Student: The target is an anti-sigma factor antagonist from Streptomycetaceae, with this sequence: MEMNDPANAAAMPAPDGPGAEFRRTDDGALVCSLAGELDLDGVLAVGPALEEAVRSGAPLMVVDLSRVGFCDSSGLNLLLRTRTDADSAGTALRLAGAPDQLLRLLEITGADRVFALEPTLEHALAAR

The starting design is an 81-residue minibinder: MLKKLYEPIRPNELEYALNPKSRLEELTTHLATDLEFIKHFSDPEIRRKAKKNALRWLKAIIKQFPEHEPEKDYFLELINQ

This is the structural model for those sequences.
Amino acid sequence: MEMNDPANAAAMPAPDGPGAEFRRTDDGALVCSLAGELDLDGVLAVGPALEEAVRSGAPLMVVDLSRVGFCDSSGLNLLLRTRTDADSAGTALRLAGAPDQLLRLLEITGADRVFALEPTLEHALAAR
Amino acid sequence: MLKKLYEPIRPNELEYALNPKSRLEELTTHLATDLEFIKHFSDPEIRRKAKKNALRWLKAIIKQFPEHEPEKDYFLELINQ
């Protein structure tokens, strides 16, 4: 279980279901840690919070995908919409720690060419 | 034909996936993506989840666009491979 930043205190359920946790770093980056399955049900559960977070005005948003167990067409659509919203908001967006299943989905669809993919959350935060 | 709309999403078609021109195109984009999952993964749990989702999309297509009922068995074969 990851620590939640009090500045973004929407508590999410344990990671056996879809969930999102938010925190701000000291330099103002927004970290969204997703868990569970990003299928239709998962998108319905976490999508509104992710949509709100991308509009928060952070200079950098990192979506940590390391605890996502499965992603399908619905999850991919959410990530693509988040990218569009981040671009419109002037927020840099990075995806961190995508598991092999998700990396393969991105490759199959060609979406890997439109995301900044980092191997870990630490790398995504260091890249500024 | 539904087969024409099935084609996998390609990089030059990302705008289409984000902004489908019709409900049929939206549903078939989902079906096509999940069929690529089934085709490219050997892990039985991943395949089972992708098959479940592809079946949901195919069912929605046939319910909302019943003129495509004759193509149902073709897509069932793709899902079950």

Where do they meet?

Tutor: Binder helix 2 lies against the target's L80 and V114. Helix 3 crosses the target's S73 and reaches L105 and I108, while helix 4 faces L40, F70 and the acidic loop residues E37 and D72. All structures and outcomes here are computed predictions, untested by experiment.

Student: Trial 1 is E to I at position 13. Does it bring stronger binding than the starting design?

Tutor: Yes, far stronger binding is predicted. E13, in binder helix 2, has no stable target contact, whereas isoleucine rests against the target's T109. Binder H30 also gains a hydrogen bond to target N77, and binder W57 one to S73, while contacts with target R81 and S74 lapse. A nonpolar side chain probably suits the threonine's methyl group and helps the binder settle. This variant becomes the parent, the best design so far, on which further mutations are made.

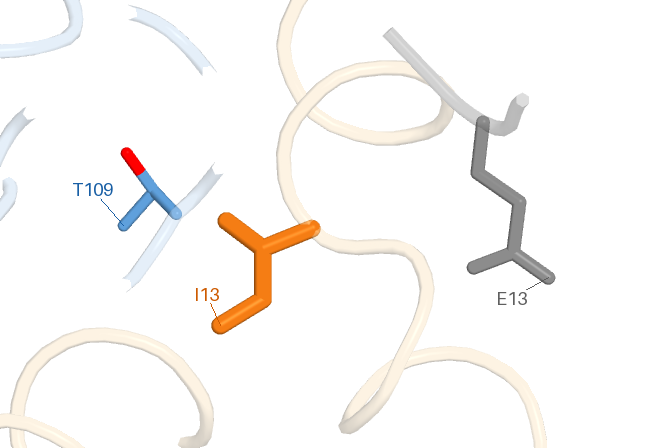
E to I at position 13 near target T109, with the old binder laid onto the new pose, the old side chain gray, the new one orange and the target residue blue. The close-ups each come from a single predicted structure, whose polar contacts are dashed; some don't hold up in repeat predictions, and the text doesn't count them.

Student: In trial 2, how does L to V at position 14 fare against the parent?

Tutor: About equally, by prediction. L14 touches the target's L80, G110, A111 and V114, and its backbone hydrogen-bonds to that of T109. Valine keeps only A111 and V114, and binder R56 loses a salt bridge to target D41. The remaining nonpolar contact apparently suffices. The parent keeps leucine.

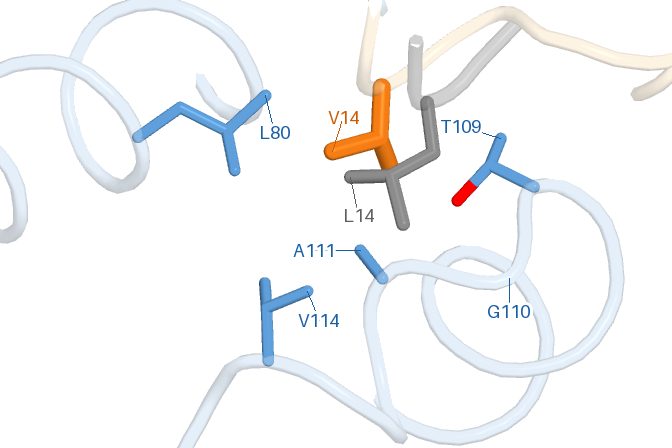
L to V at position 14, with target L80, T109, G110, A111 and V114.

Student: Does trial 3, H to Y at position 30, make a better binder?

Tutor: No, it is predicted to make a worse one. H30, in binder helix 3, hydrogen-bonds to the target's S73 and N77. Tyrosine holds only N77. Binder D34 also loses its bond to the S73 backbone, and binder R56 its salt bridge. The longer side chain may fit this polar spot poorly, so histidine stays.

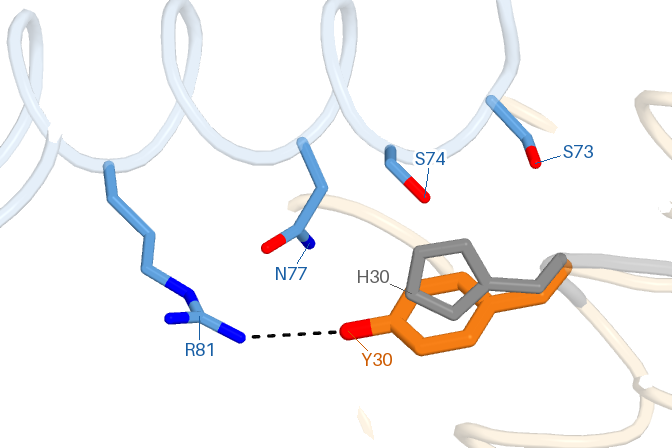
H to Y at position 30, with target S73, S74, N77 and R81.

Student: Would F to I at position 37, trial 4, improve the binder?

Tutor: Probably, yes; it is modelled as better. The phenylalanine in helix 3 lies against the target's F70, Q101 and L105. Isoleucine keeps L105 and trades the others for D72. A compact, branched side chain may fit more comfortably, though the contacts alone do not explain the gain. I37 joins the parent.

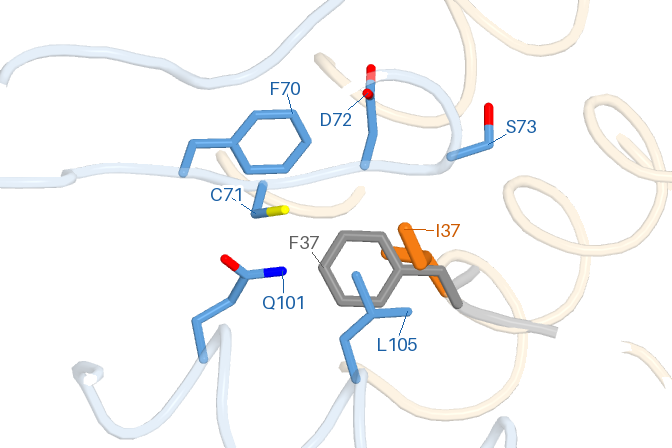
F to I at position 37, with target residues including F70, D72, Q101 and L105.

Student: Any binding penalty from M to S at position 1 in trial 5?

Tutor: None is predicted, and no bonus either. Neither residue holds a target contact from this loop at the start of the binder. Methionine stays.

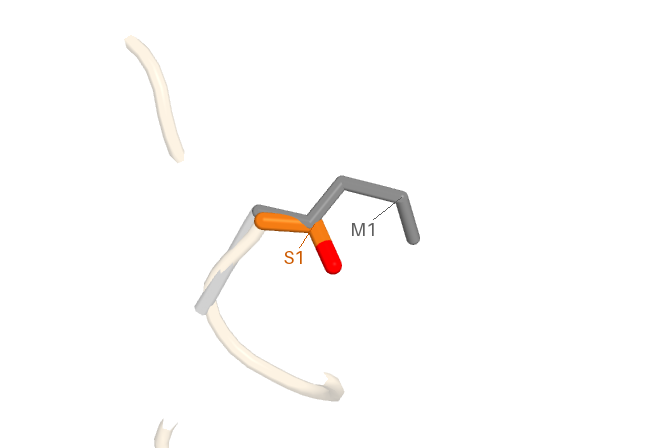
M to S at position 1, with no target residue close enough to draw.

Student: Does trial 6, L to A at position 14, give stronger binding than the parent?

Tutor: No, predicted binding weakens. In this parent, leucine reaches the target's L80, A111 and V114. Alanine sits by G110 and A111, with a backbone hydrogen bond to T109, but misses L80 and V114. Since valine keeps V114 and is tolerated, the position seems to need enough nonpolar bulk to reach that residue. Leucine is retained.

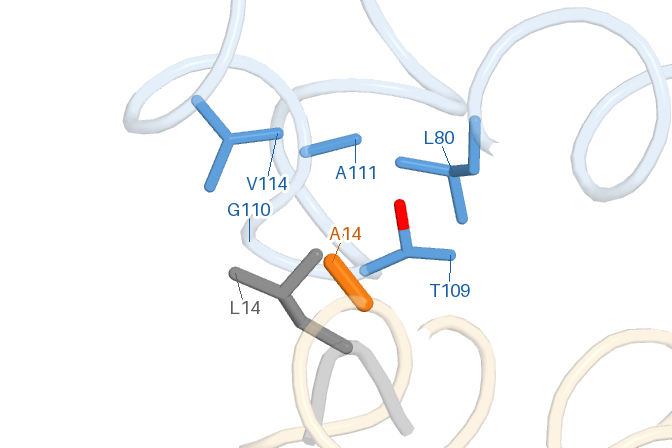
L to A at position 14, with target L80, T109, G110, A111 and V114.

Student: Trial 7 is P to A at position 8. Is that a better binder?

Tutor: No, it is computed to be no different. Alanine generally suits a helix better than proline, but neither engages the target from this spot in helix 1. The parent is unchanged.

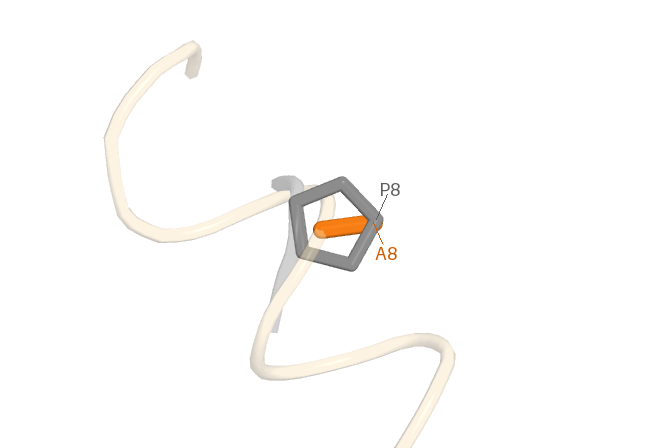
P to A at position 8, with no target residue near enough to show.

Student: Would D to H at position 34 help in trial 8?

Tutor: Probably not; predicted binding looks unchanged. Binder D34 hydrogen-bonds to the side chain and backbone of target S73, but sits near the similarly charged D72. Histidine removes that repulsion and hydrogen-bonds to both D72 and S73. However, the backbone bond goes, as does binder W57's bond to S73, so gains and losses may cancel. D34 remains.

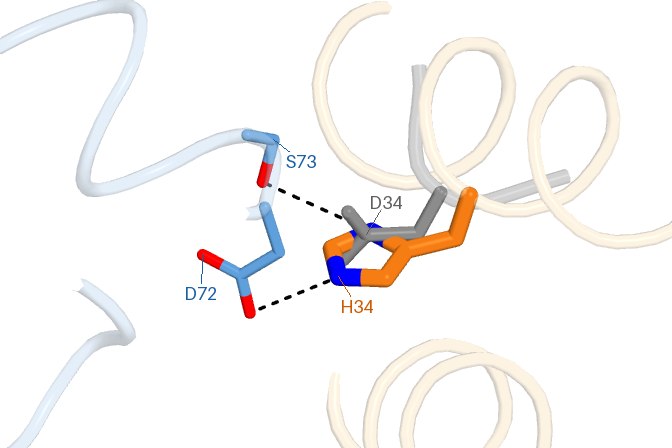
D to H at position 34, with target D72 and S73.

Student: Any penalty or bonus from trial 9, N to A at position 53?

Tutor: A bonus is predicted. N53, in binder helix 4, hydrogen-bonds to the target's D72, which alanine only grazes. Meanwhile binder D34 settles against target S73, and binder H30 loses its hydrogen bond to N77. These contacts do not readily explain the improvement. Perhaps asparagine's bond fails to repay the cost of shedding water, or alanine steadies the helix. A53 is carried forward.

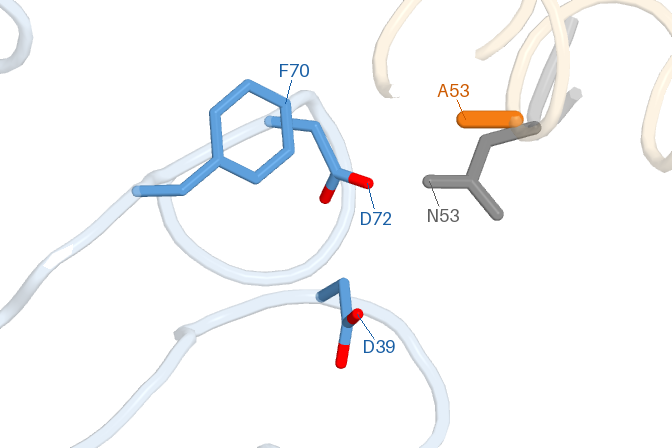
N to A at position 53, with target D39, F70 and D72.

Student: Does H to N at position 40 strengthen binding in trial 10?

Tutor: No, modelled binding matches the parent. Both residues lean on the target's I108 from helix 3. Asparagine adds a hydrogen bond to target R104 involving the backbone, with no evident benefit, so histidine stays.

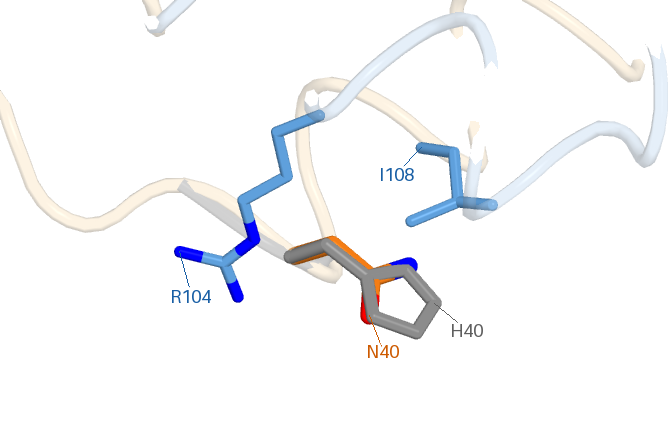
H to N at position 40, with target R104 and I108.

Student: How does trial 11, H to Y at position 40, compare with the parent?

Tutor: It is expected to fare about equally. The larger ring meets the same target residue, I108, and gains no new partner. Side chains of quite different sizes can apparently supply this contact. The mutation is not kept.

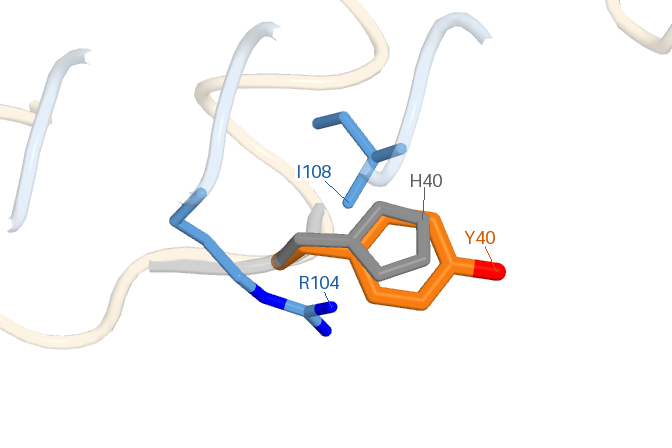
H to Y at position 40, with target R104 and I108.

Student: Does T to I at position 33 make a better binder in trial 12?

Tutor: No, the prediction is much the same. Threonine, in helix 3, touches the target's S73, and isoleucine extends that contact to L76. The added nonpolar contact may be too modest to matter. T33 stays.

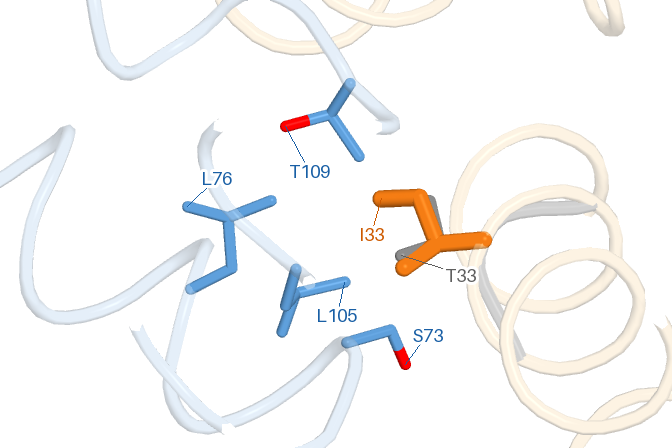
T to I at position 33, with target S73, L76, L105 and T109.

Student: Would trial 13, R to H at position 56, be an improvement?

Tutor: Probably not; it looks level in the model. Arginine, in helix 4, lies along the target's L40 and forms a salt bridge with D41. Histidine keeps L40 without the bridge, and binder A53 makes firmer contact with target D72. The charge pair seems dispensable, as is common when water competes for it. The parent keeps R56.

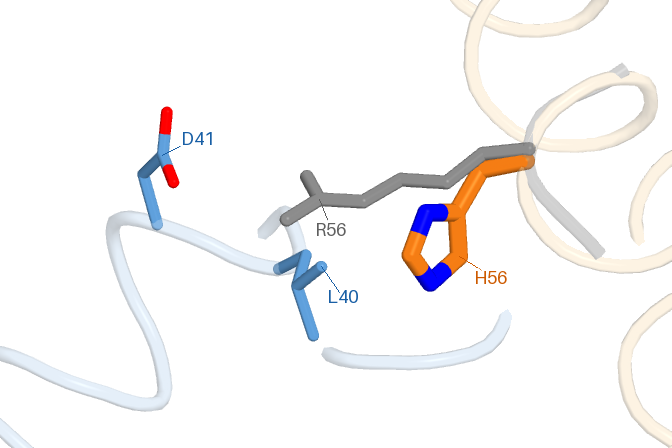
R to H at position 56, with target L40 and D41.

Student: Any cost or gain from A to T at position 17 in trial 14?

Tutor: Neither is predicted. Alanine, in helix 2, just brushes the target's N77 and L80. Threonine meets both more fully, but binder L14 loses its backbone hydrogen bond to target T109, possibly offsetting that. Alanine stays.

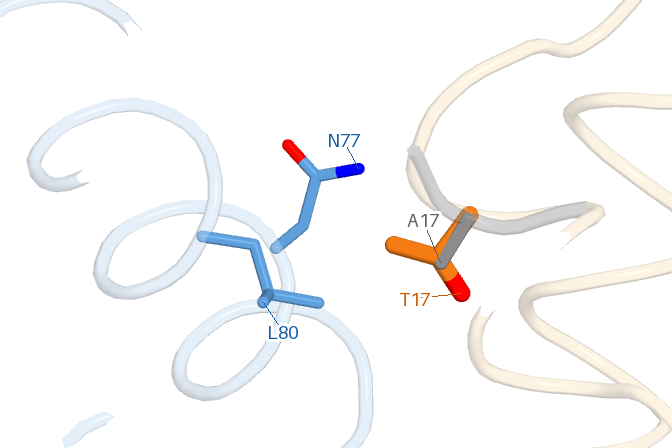
A to T at position 17, with target N77 and L80.

Student: Does trial 15, K to R at position 49, bring stronger binding?

Tutor: No, computed binding is on a par with the parent's. From helix 4, either residue contacts the target's E37 and F70 and forms a salt bridge with E37. Both offer a long chain with a positive tip, which probably makes them interchangeable. Lysine remains.

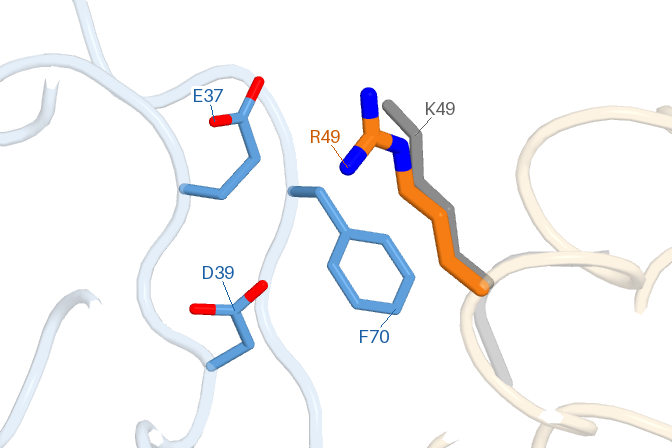
K to R at position 49, with target E37, D39 and F70.

Student: How does A to W at position 17 fare in trial 16?

Tutor: About as well as the parent, by prediction. Where alanine hardly reaches the target, tryptophan covers its L76, N77 and L80, and binder A53 also closes on target D72. But binder L14 and L18 both lose L80, so the large ring may simply take over its neighbors' share of the surface. It is not adopted.

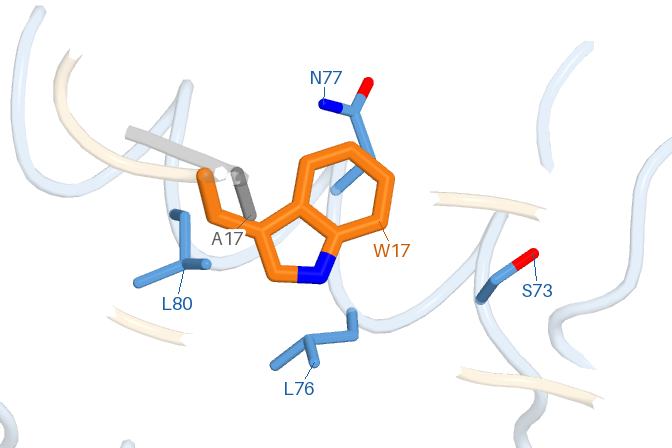
A to W at position 17, with target S73, L76, N77 and L80.

Student: Which design ranks best overall?

Tutor: The one from trial 9, combining E to I at position 13, F to I at position 37 and N to A at position 53. It is predicted to bind far better than the start, with a confidently modelled interface. Its sequence is: MLKKLYEPIRPNILEYALNPKSRLEELTTHLATDLEIIKHFSDPEIRRKAKKAALRWLKAIIKQFPEHEPEKDYFLELINQ

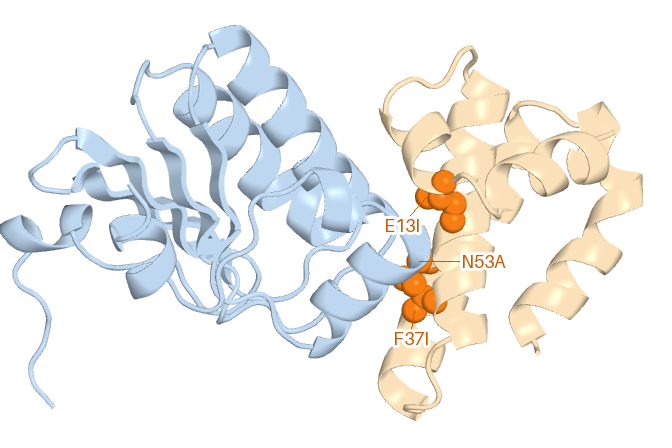
The whole final complex, with the target pale blue, the binder pale orange and the side chains that differ from the start as orange spheres.

Student: What does this target want from a binder?

Tutor: The predictions favor nonpolar side chains on binder helix 2: I13 against target T109, and leucine or valine at 14 reaching A111 and V114. In helix 3, they favor H30 beside target S73 and N77, and isoleucine over phenylalanine at 37, next to L105. In helix 4, they favor alanine over asparagine at 53, facing target D72, and accept lysine or arginine at 49, opposite E37.

The modelled interface also uses binder L18 on target L80, binder F41 and I46 around target Q101, and hydrogen bonds from binder D34 and W57 to target S73, though of these only D34 is varied. Extra bulk at binder positions 17, 33 or 40 brings no predicted gain. The choices to avoid, by these predictions, are glutamate at 13, a side chain as small as alanine at 14, and tyrosine at 30.